An arginine on one of the target's helices stood out at this site, with antibody glutamates gathered around its charge and a tyrosine lying against it. The target was a DUF4440 domain-containing protein from Paracoccus, possibly just one domain of it, and the binder was an antibody Fv. Every structure and binding effect I describe was computed, and none was measured.

The target sequence: MADELWREEREFWLAGVAEAARKLDGSCLMAFASKGIMNRAAVVAALQSAPRWQEVTLADRASIETDEVCVLAYHATARRAGADTYRALCTTTWIRRAGDWRILQHQQTPV

The starting antibody: VH: QVQLQESGAEVMKPGASVKISCKATGYTLTYDYMEWVKQRPGHGLEWIGEIYPKEGSIYYNEKFKGKATFTADTSSNTAYMQLSSLTSEDSAVYYCARYQTSGDYWGQGTTLTVSS VL: DIELTQSPATLSVTPGDSVSLSCRASQSINVNLHWYQQKSHESPRLLIKYVDTLLSGIPSRFSGSGSGTDFTLSINSVETEDFGMYFCQQRLELPFTFGGGTKLEIK

This is the structural model for those sequences.
């Protein structure tokens, strides 16, 4: 299951806004140094305000998994046209909802 | 175990309205997007739009705005699509669908025939 | 809306042949391209997500490639169960649009 969620994590970075939004749990919370603490609606609005990432690498990967919860921790390196390379330490908590995994929590710490 | 069961085939007159149902089992409809797709012979698949019942969010493809109306009844775990002001162009198979991490789930399709 | 153009419209092949199906987007969709199969009298099903990620249970003879505007679905050594319609879909932005489809039929 962790291998599938690492693929889903990468997809979250690369997906269009509508697809990224459907990975989010309704009670999702995210924290970003530049944008603060955001609920699902605020995350979706923020995704709409910028181009999506074109490439991402998830390195130094670690995970903790139970039947209902998977925590991912990693170094992200992301690129898109017209911008400097972005690097961050990230955590994501995925939860199981009726046989589907959703993001409950995400944090990026720029490095 | 996820299953989407659509209502049966419909034969309708031009100008009428029809409501197609999509009953979900194996998951709670409230917490996921339900998508609707039209398929006419020779025209392939057309994405009609989606509803996210938890937040009441709805998106309609501009081609179907005013034609299609989405609702959901969370107590019966059923999504609905109403098609109004029917014309022969609305004759098609209509699918409800749910996208999931491990795959997609589709209803069996509802055949709508609009004839005078 | 992002338009997807599939070619050819029809491929007639003998089981054992290898084939490639093309999907071209009207603007870059990066890797937000997905492939569906629809057999006769069945609902569509997702085969490949994000260009090249096979769904569980999809045979390894299926593969996908491409990025940007040009994408390919390949079937290595077609089997009799593979005949049917194949659609590409972009899910980068709403409305999510499908290509017109390629019919894979027995020669």
């Amino acid at each position: 299951m962790a291998d599938e969620l690492w693929r889903e994590e990468r997809e979250f970075w690369l997906a269009g806004v509508a697809e990224a939004a459907r990975k989010l749990d309704g009670s999702c919370l995210m924290a970003f140094a530049s944008k603060g603490i955001m609920n699902r609606a605020a995350v979706v609005a923020a995704l709409q305000s910028a181009p999506r990432w074109q490439e991402v690498t998830l390195a130094d990967r670690a995970s903790i998994e139970t039947d209902e919860v998977c925590v991912l921790a990693y170094h992200a390196t992301a690129r898109r046209a017209g911008a400097d390379t972005y690097r961050a330490l990230c955590t994501t908590t995925w939860i199981r909802r009726a046989g589907d995994w959703r993001i409950l929590q995400h944090q990026q710490t720029p490095v | 175990q996820v299953q989407l069961q659509e209502s049966g085939a419909e034969v309708m007159k031009p100008g009428a309205s029809v409501k197609i149902s999509c009953k979900a089992t194996g998951y709670t409809l409230t917490y996921d997007y339900m998508e609707w797709v039209k398929q006419r012979p020779g025209h392939g698949l057309e994405w009609i739009g989606e509803i996210y019942p938890k937040e009441g969010s709805i998106y309609y493809n501009e081609k179907f705005k005013g034609k299609a109306t989405f609702t959901a009844d969370t107590s019966s775990n059923t999504a609905y699509m109403q098609l109004s002001s029917l014309t022969s162009e609305d004759s098609a198979v209509y699918y409800c669908a749910r996208y999931q991490t491990s795959g997609d789930y589709w209803g069996q399709g509802t055949t709508l025939t609009v004839s005078s | 809306d992002i338009e997807l153009t599939q070619s050819p419209a029809t491929l007639s092949v003998t089981p054992g042949d290898s084939v490639s199906l093309s999907c071209r987007a009207s603007q870059s969709i990066n890797v937000n391209l997905h492939w569906y199969q629809q057999k006769s009298h069945e609902s569509p099903r997702l085969l490949i997500k994000y260009v090249d990620t096979l769904l569980s249970g999809i045979p390894s003879r299926f593969s996908g490639s491409g990025s940007g505007t040009d994408f390919t679905l390949s079937i290595n050594s077609v089997e009799t169960e593979d005949f049917g319609m194949y659609f590409c879909q972009q899910r980068l932005e709403l409305p999510f649009t499908f290509g017109g489809g390629t019919k894979l039929e027995i020669k």

H: and L: mark the heavy and light chains, each numbered sequentially. Residues without a prefix, like that arginine, R22, are the target's. Each trial was built on the best design so far, the reference, and compared with it.

Let's begin with H:T101→I/L:T53→S. The heavy-chain threonine, in CDR-H3, lay against E8 and hydrogen-bonded to D100, while the light-chain one, in CDR-L2, only grazed R7. The result was a large predicted loss. No reliable binding arrangement emerged. Losing the CDR-H3 hydroxyl among acidic residues may have mattered, but this trial could not separate the swaps.

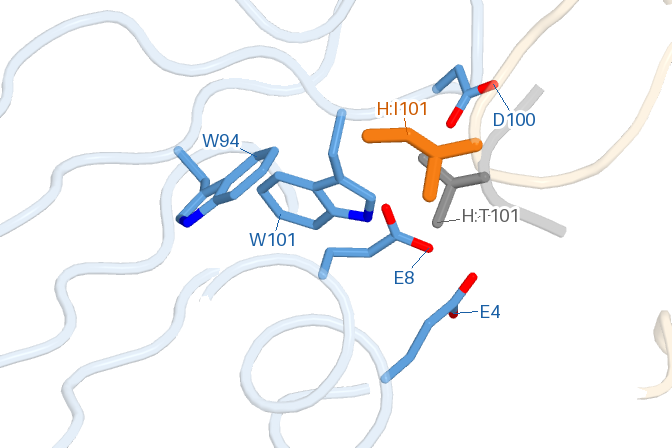
H:T101→I near E4, E8 and D100, with the old side chain gray, the new one orange and target residues blue. Dashes in these pictures mark polar contacts in a single prediction; the description keeps to bonds found in a majority of the models.

Trial 2 was L:N32→L in CDR-L1, where the asparagine hydrogen-bonded to the backbone of L14 and G16. Predicted affinity decreased sharply. The antibody could not be placed with confidence, plausibly because leucine, though similar in size, has no amide to offer that backbone.

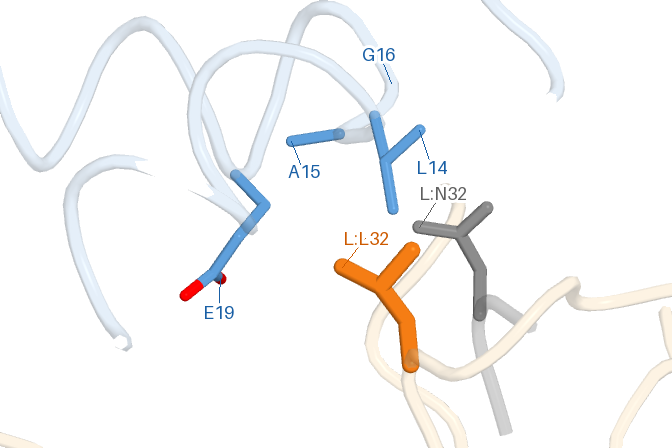
L:N32→L beside L14, A15 and G16.

Trial 3, H:Y33→E/L:N32→I, replaced the same asparagine along with the CDR-H1 tyrosine that rested on R22 and hydrogen-bonded to R40. The modelled interface deteriorated badly. Again there was no trustworthy pose. Missing backbone bonds would fit, although the tyrosine swap may have contributed.

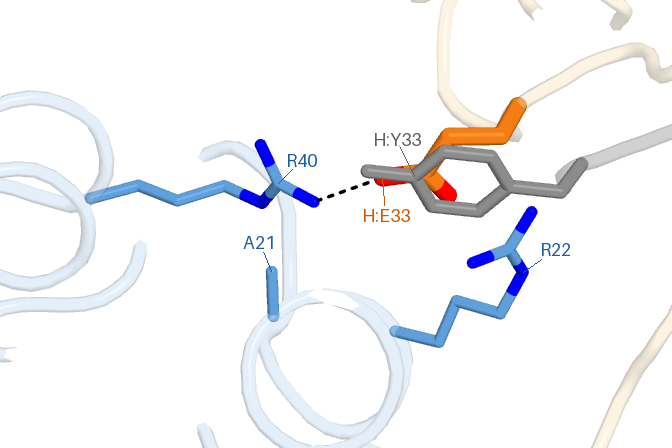
H:Y33→E with A21, R22 and R40.

Next came L:N30→Y in CDR-L1, where the asparagine touched Q54 and bonded to its backbone. This swap was predicted to improve binding and entered the reference. Tyrosine spread across P51, R52 and Q54, suggesting that a broad ring suited this surface. Elsewhere, H:R98 paired with D100, L:V31 reached Q54 and L:Y50 reached L14, while the heavy chain let go of R40.

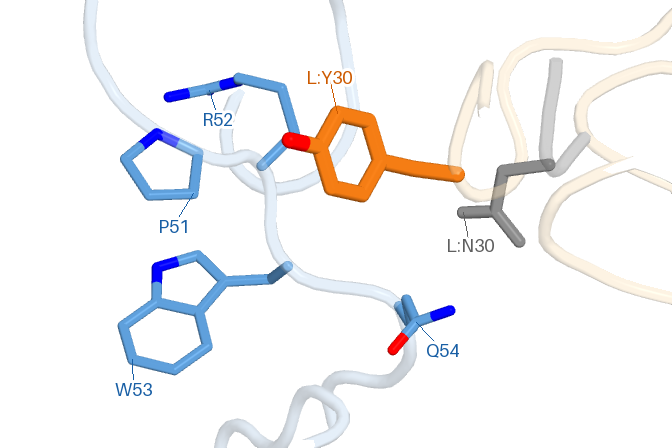
L:N30→Y beside P51, R52, W53 and Q54.

Trial 5 combined H:S57→T/L:T53→S. The CDR-H2 serine had no lasting contact, and L:T53 by now hydrogen-bonded to R10. The pair was superior by the score, so both swaps were carried forward. H:T57 still had no steady partner and L:S53 kept the bond to R10, leaving the gain unexplained.

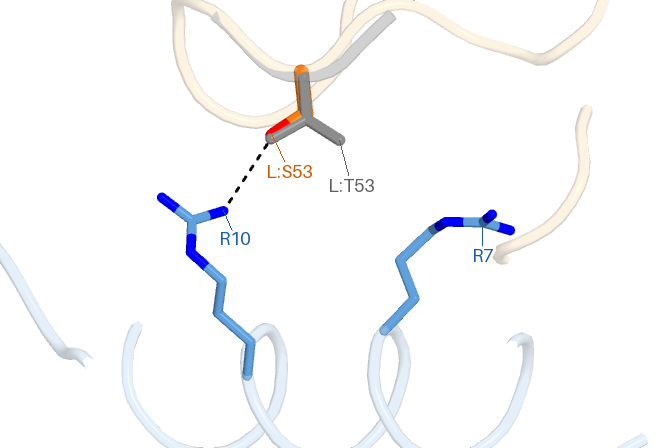
L:T53→S with R7 and R10.

In trial 6 the swap was H:T101→L. In the reference, this threonine nestled among R7, E8 and E11, hydrogen-bonding to the glutamates. The change was predicted to impair binding severely. Leucine touched E8 and K23 without those bonds, and new heavy-chain contacts with D100 and R102 did not compensate. This charged spot probably preferred a small, hydroxyl-bearing side chain.

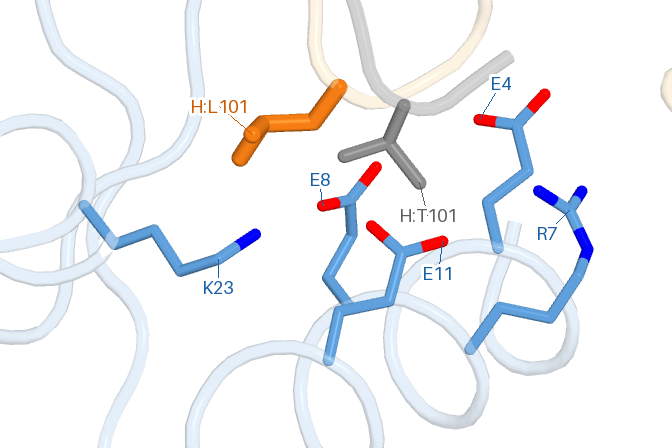
H:T101→L among R7, E8, E11 and K23.

Trial 7, L:Y30→N, put the original asparagine in place of the ring lying on P51, R52 and Q54. Predicted affinity decreased steeply. Asparagine touched Q54 and bonded to the W53 backbone, apparently a poor substitute for covering P51 and R52.

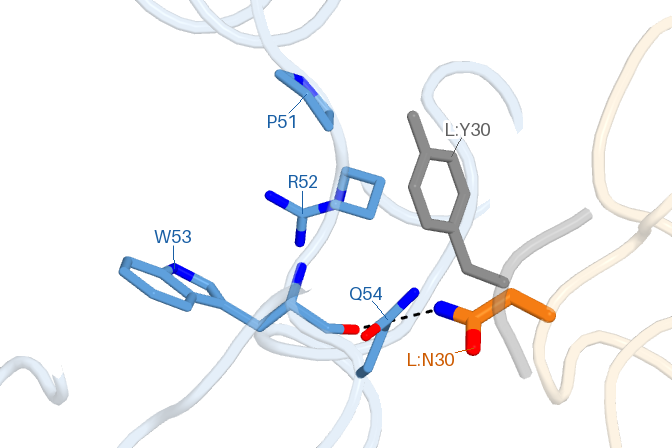
L:Y30→N alongside P51 through Q54.

Then came L:R91→K in CDR-L3. The arginine formed a salt bridge with E19, close to the like-charged R22. This was a predicted loss. Lysine still touched E19 and stayed near R22, but the bridge vanished, as did H:T101's hold on E11. Arginine's reach and forked tip seemed to matter beyond its charge.

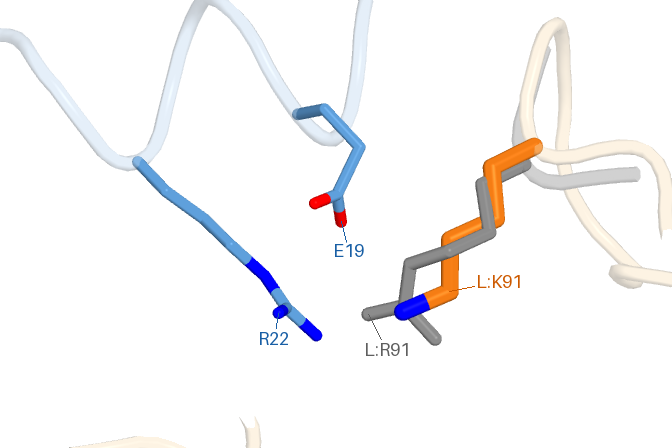
L:R91→K with E19 and R22.

Trial 9, H:T101→F, returned to the threonine bonded to E8 and E11. The design was far inferior by the score. Phenylalanine merely leaned on E8, and L:F96 lost E19. Like leucine, it was presumably too bulky and nonpolar here.

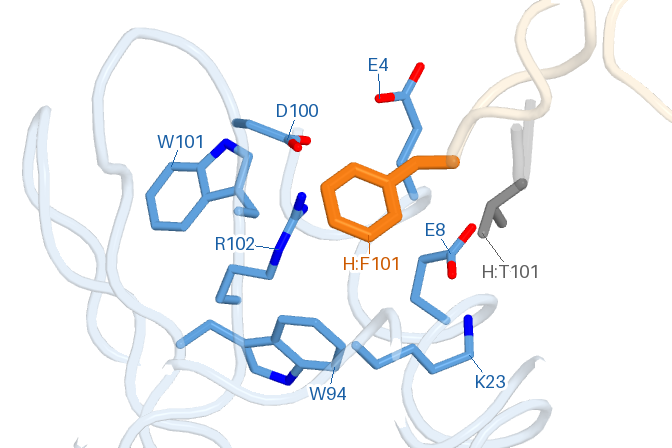
H:T101→F near E8, K23 and D100.

Trial 10 made the swap L:Y50→W in CDR-L2, where tyrosine lay over E11, L14 and A15. A large predicted loss followed. With no dependable complex to inspect, I can only suggest that the larger ring did not fit.

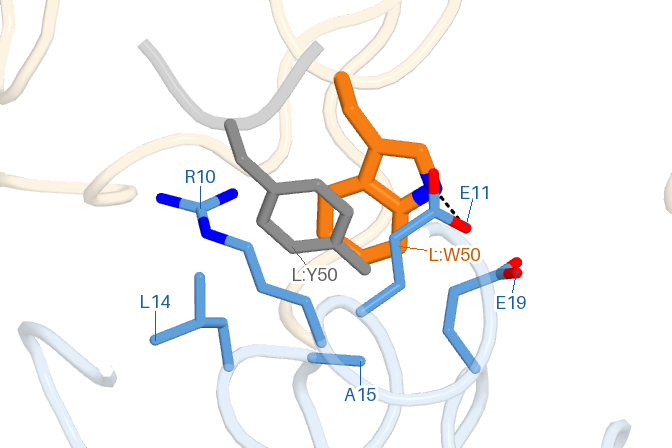
L:Y50→W beside E11, L14 and A15.

In trial 11, L:L92→N changed a CDR-L3 leucine that skimmed G16, V17, A18 and R52. Predicted affinity was essentially unchanged, and the reference stayed. Asparagine brushed the same residues except A18, so this position probably contributed little.

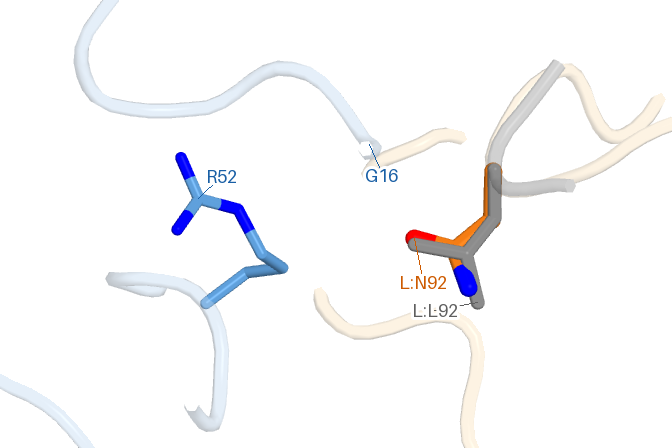
L:L92→N near G16 and R52.

Trial 12 paired H:T101→N/L:L94→F, replacing the threonine bonded to E8 and E11 and a CDR-L3 leucine resting on A18. The modelled interface deteriorated. Asparagine touched E8 but bonded to K23 instead, phenylalanine stayed on A18, and L:F96 lost E19 and R22. Polarity alone may not have replaced threonine, though either swap could have been responsible.

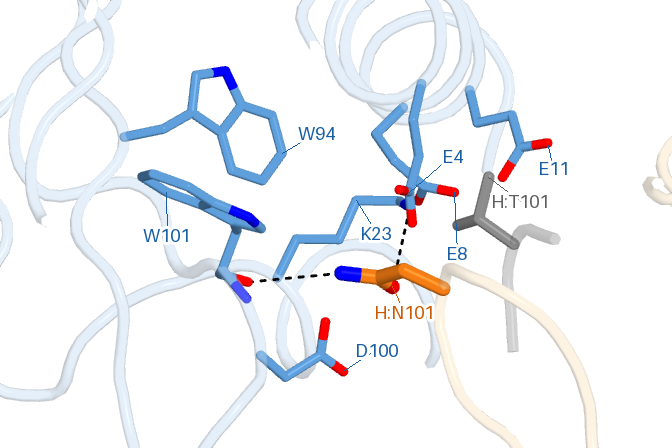
H:T101→N among E8, E11 and K23.

Next was H:S102→G, at a CDR-H3 serine that scarcely reached E4. The design was about level by the score and was not kept. Glycine grazed E4 and E8, H:T101 traded E11 for D100, and R10 switched from L:S53 to L:D52. Those exchanges may have cancelled out.

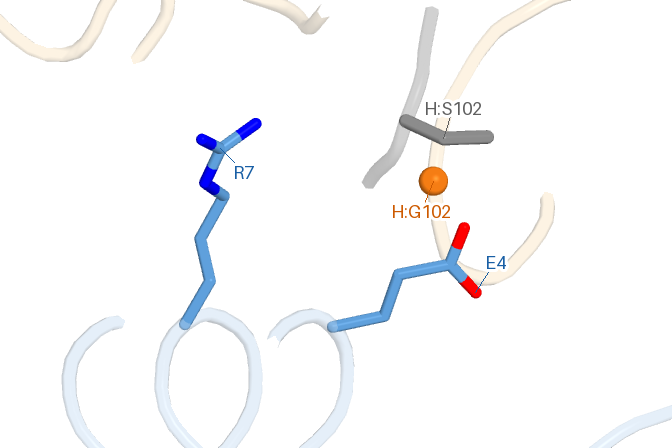
H:S102→G with E4 and R7.

Trial 14 was H:Y99→R/L:Y30→N. The first tyrosine, in CDR-H3, only brushed E19, while the second covered P51, R52 and Q54. Together the swaps were predicted to impair binding. Arginine made glancing contact with E19 and D100, asparagine bonded to Q54, and H:T101 lost its bonds to the glutamates. Given trial 7, losing the light-chain ring was a likely contributor.

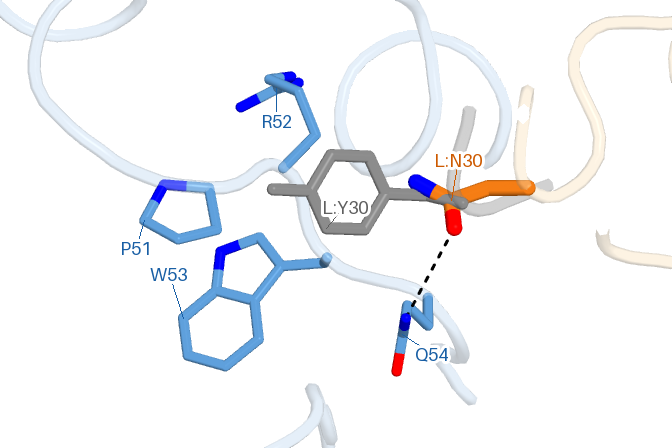
L:Y30→N with P51, R52, W53 and Q54.

In trial 15, H:Y99→W changed only the tyrosine at the edge of E19. Predicted affinity decreased. Tryptophan actually sat more fully against E19, so the contacts did not explain the result.

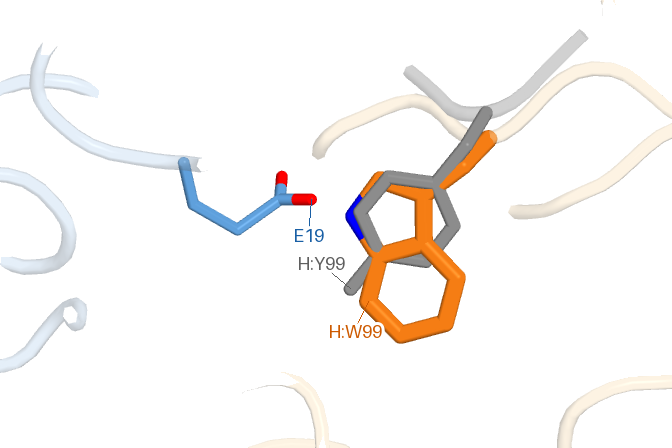
H:Y99→W beside E19.

Trial 16 was H:Q100→K, at a CDR-H3 glutamine with no persistent partner in the reference. It brought a predicted gain and was kept. Lysine formed a salt bridge with the target's D100, probably because its long, positive side chain could engage a carboxylate that neutral glutamine had not held.

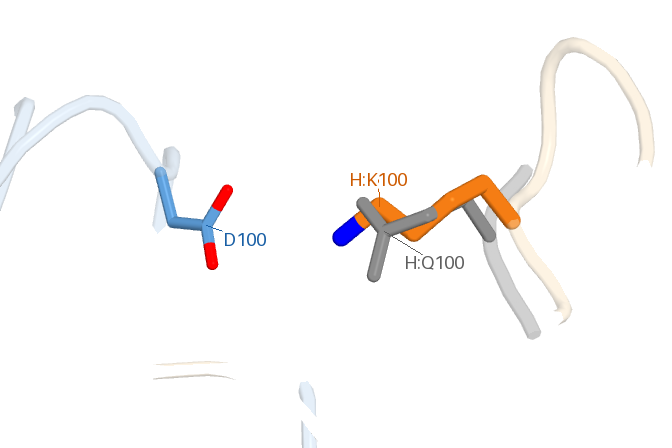
H:Q100→K with the target's D100.

That made the best design H:S57→T/H:Q100→K/L:N30→Y/L:T53→S. It was far superior to the start by the score, and its interface was modelled with confidence.

Its sequence: VH: QVQLQESGAEVMKPGASVKISCKATGYTLTYDYMEWVKQRPGHGLEWIGEIYPKEGTIYYNEKFKGKATFTADTSSNTAYMQLSSLTSEDSAVYYCARYKTSGDYWGQGTTLTVSS VL: DIELTQSPATLSVTPGDSVSLSCRASQSIYVNLHWYQQKSHESPRLLIKYVDSLLSGIPSRFSGSGSGTDFTLSINSVETEDFGMYFCQQRLELPFTFGGGTKLEIK

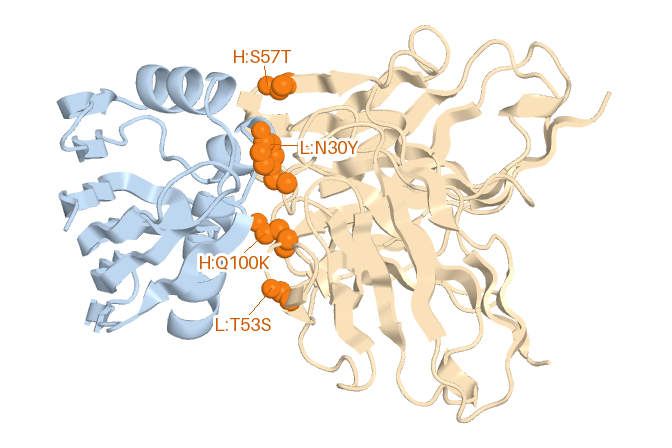
The final complex, with the target pale blue, the binder pale orange and side chains that differ from the start as orange spheres.

So what did this target want? The predictions favored a small hydroxyl-bearing threonine at H:101 for E8 and E11, an asparagine at L:32 for the backbone of L14 and G16, and tyrosines at L:30, over P51, R52 and Q54, and at L:50, over E11, L14 and A15. They also favored well-placed positive charges, with arginine at L:91 for E19 and lysine at H:100 for D100. Our opening arginine, R22, remained held by H:E50, H:Y33 and L:F96, though none of these was tested alone.

L:92 and H:102 each tolerated the swap tried there. The things to avoid, by these predictions, were hydrophobic side chains at H:101 or L:32, lysine at L:91, a return to asparagine at L:30, and tryptophan in place of tyrosine at L:50 or H:99.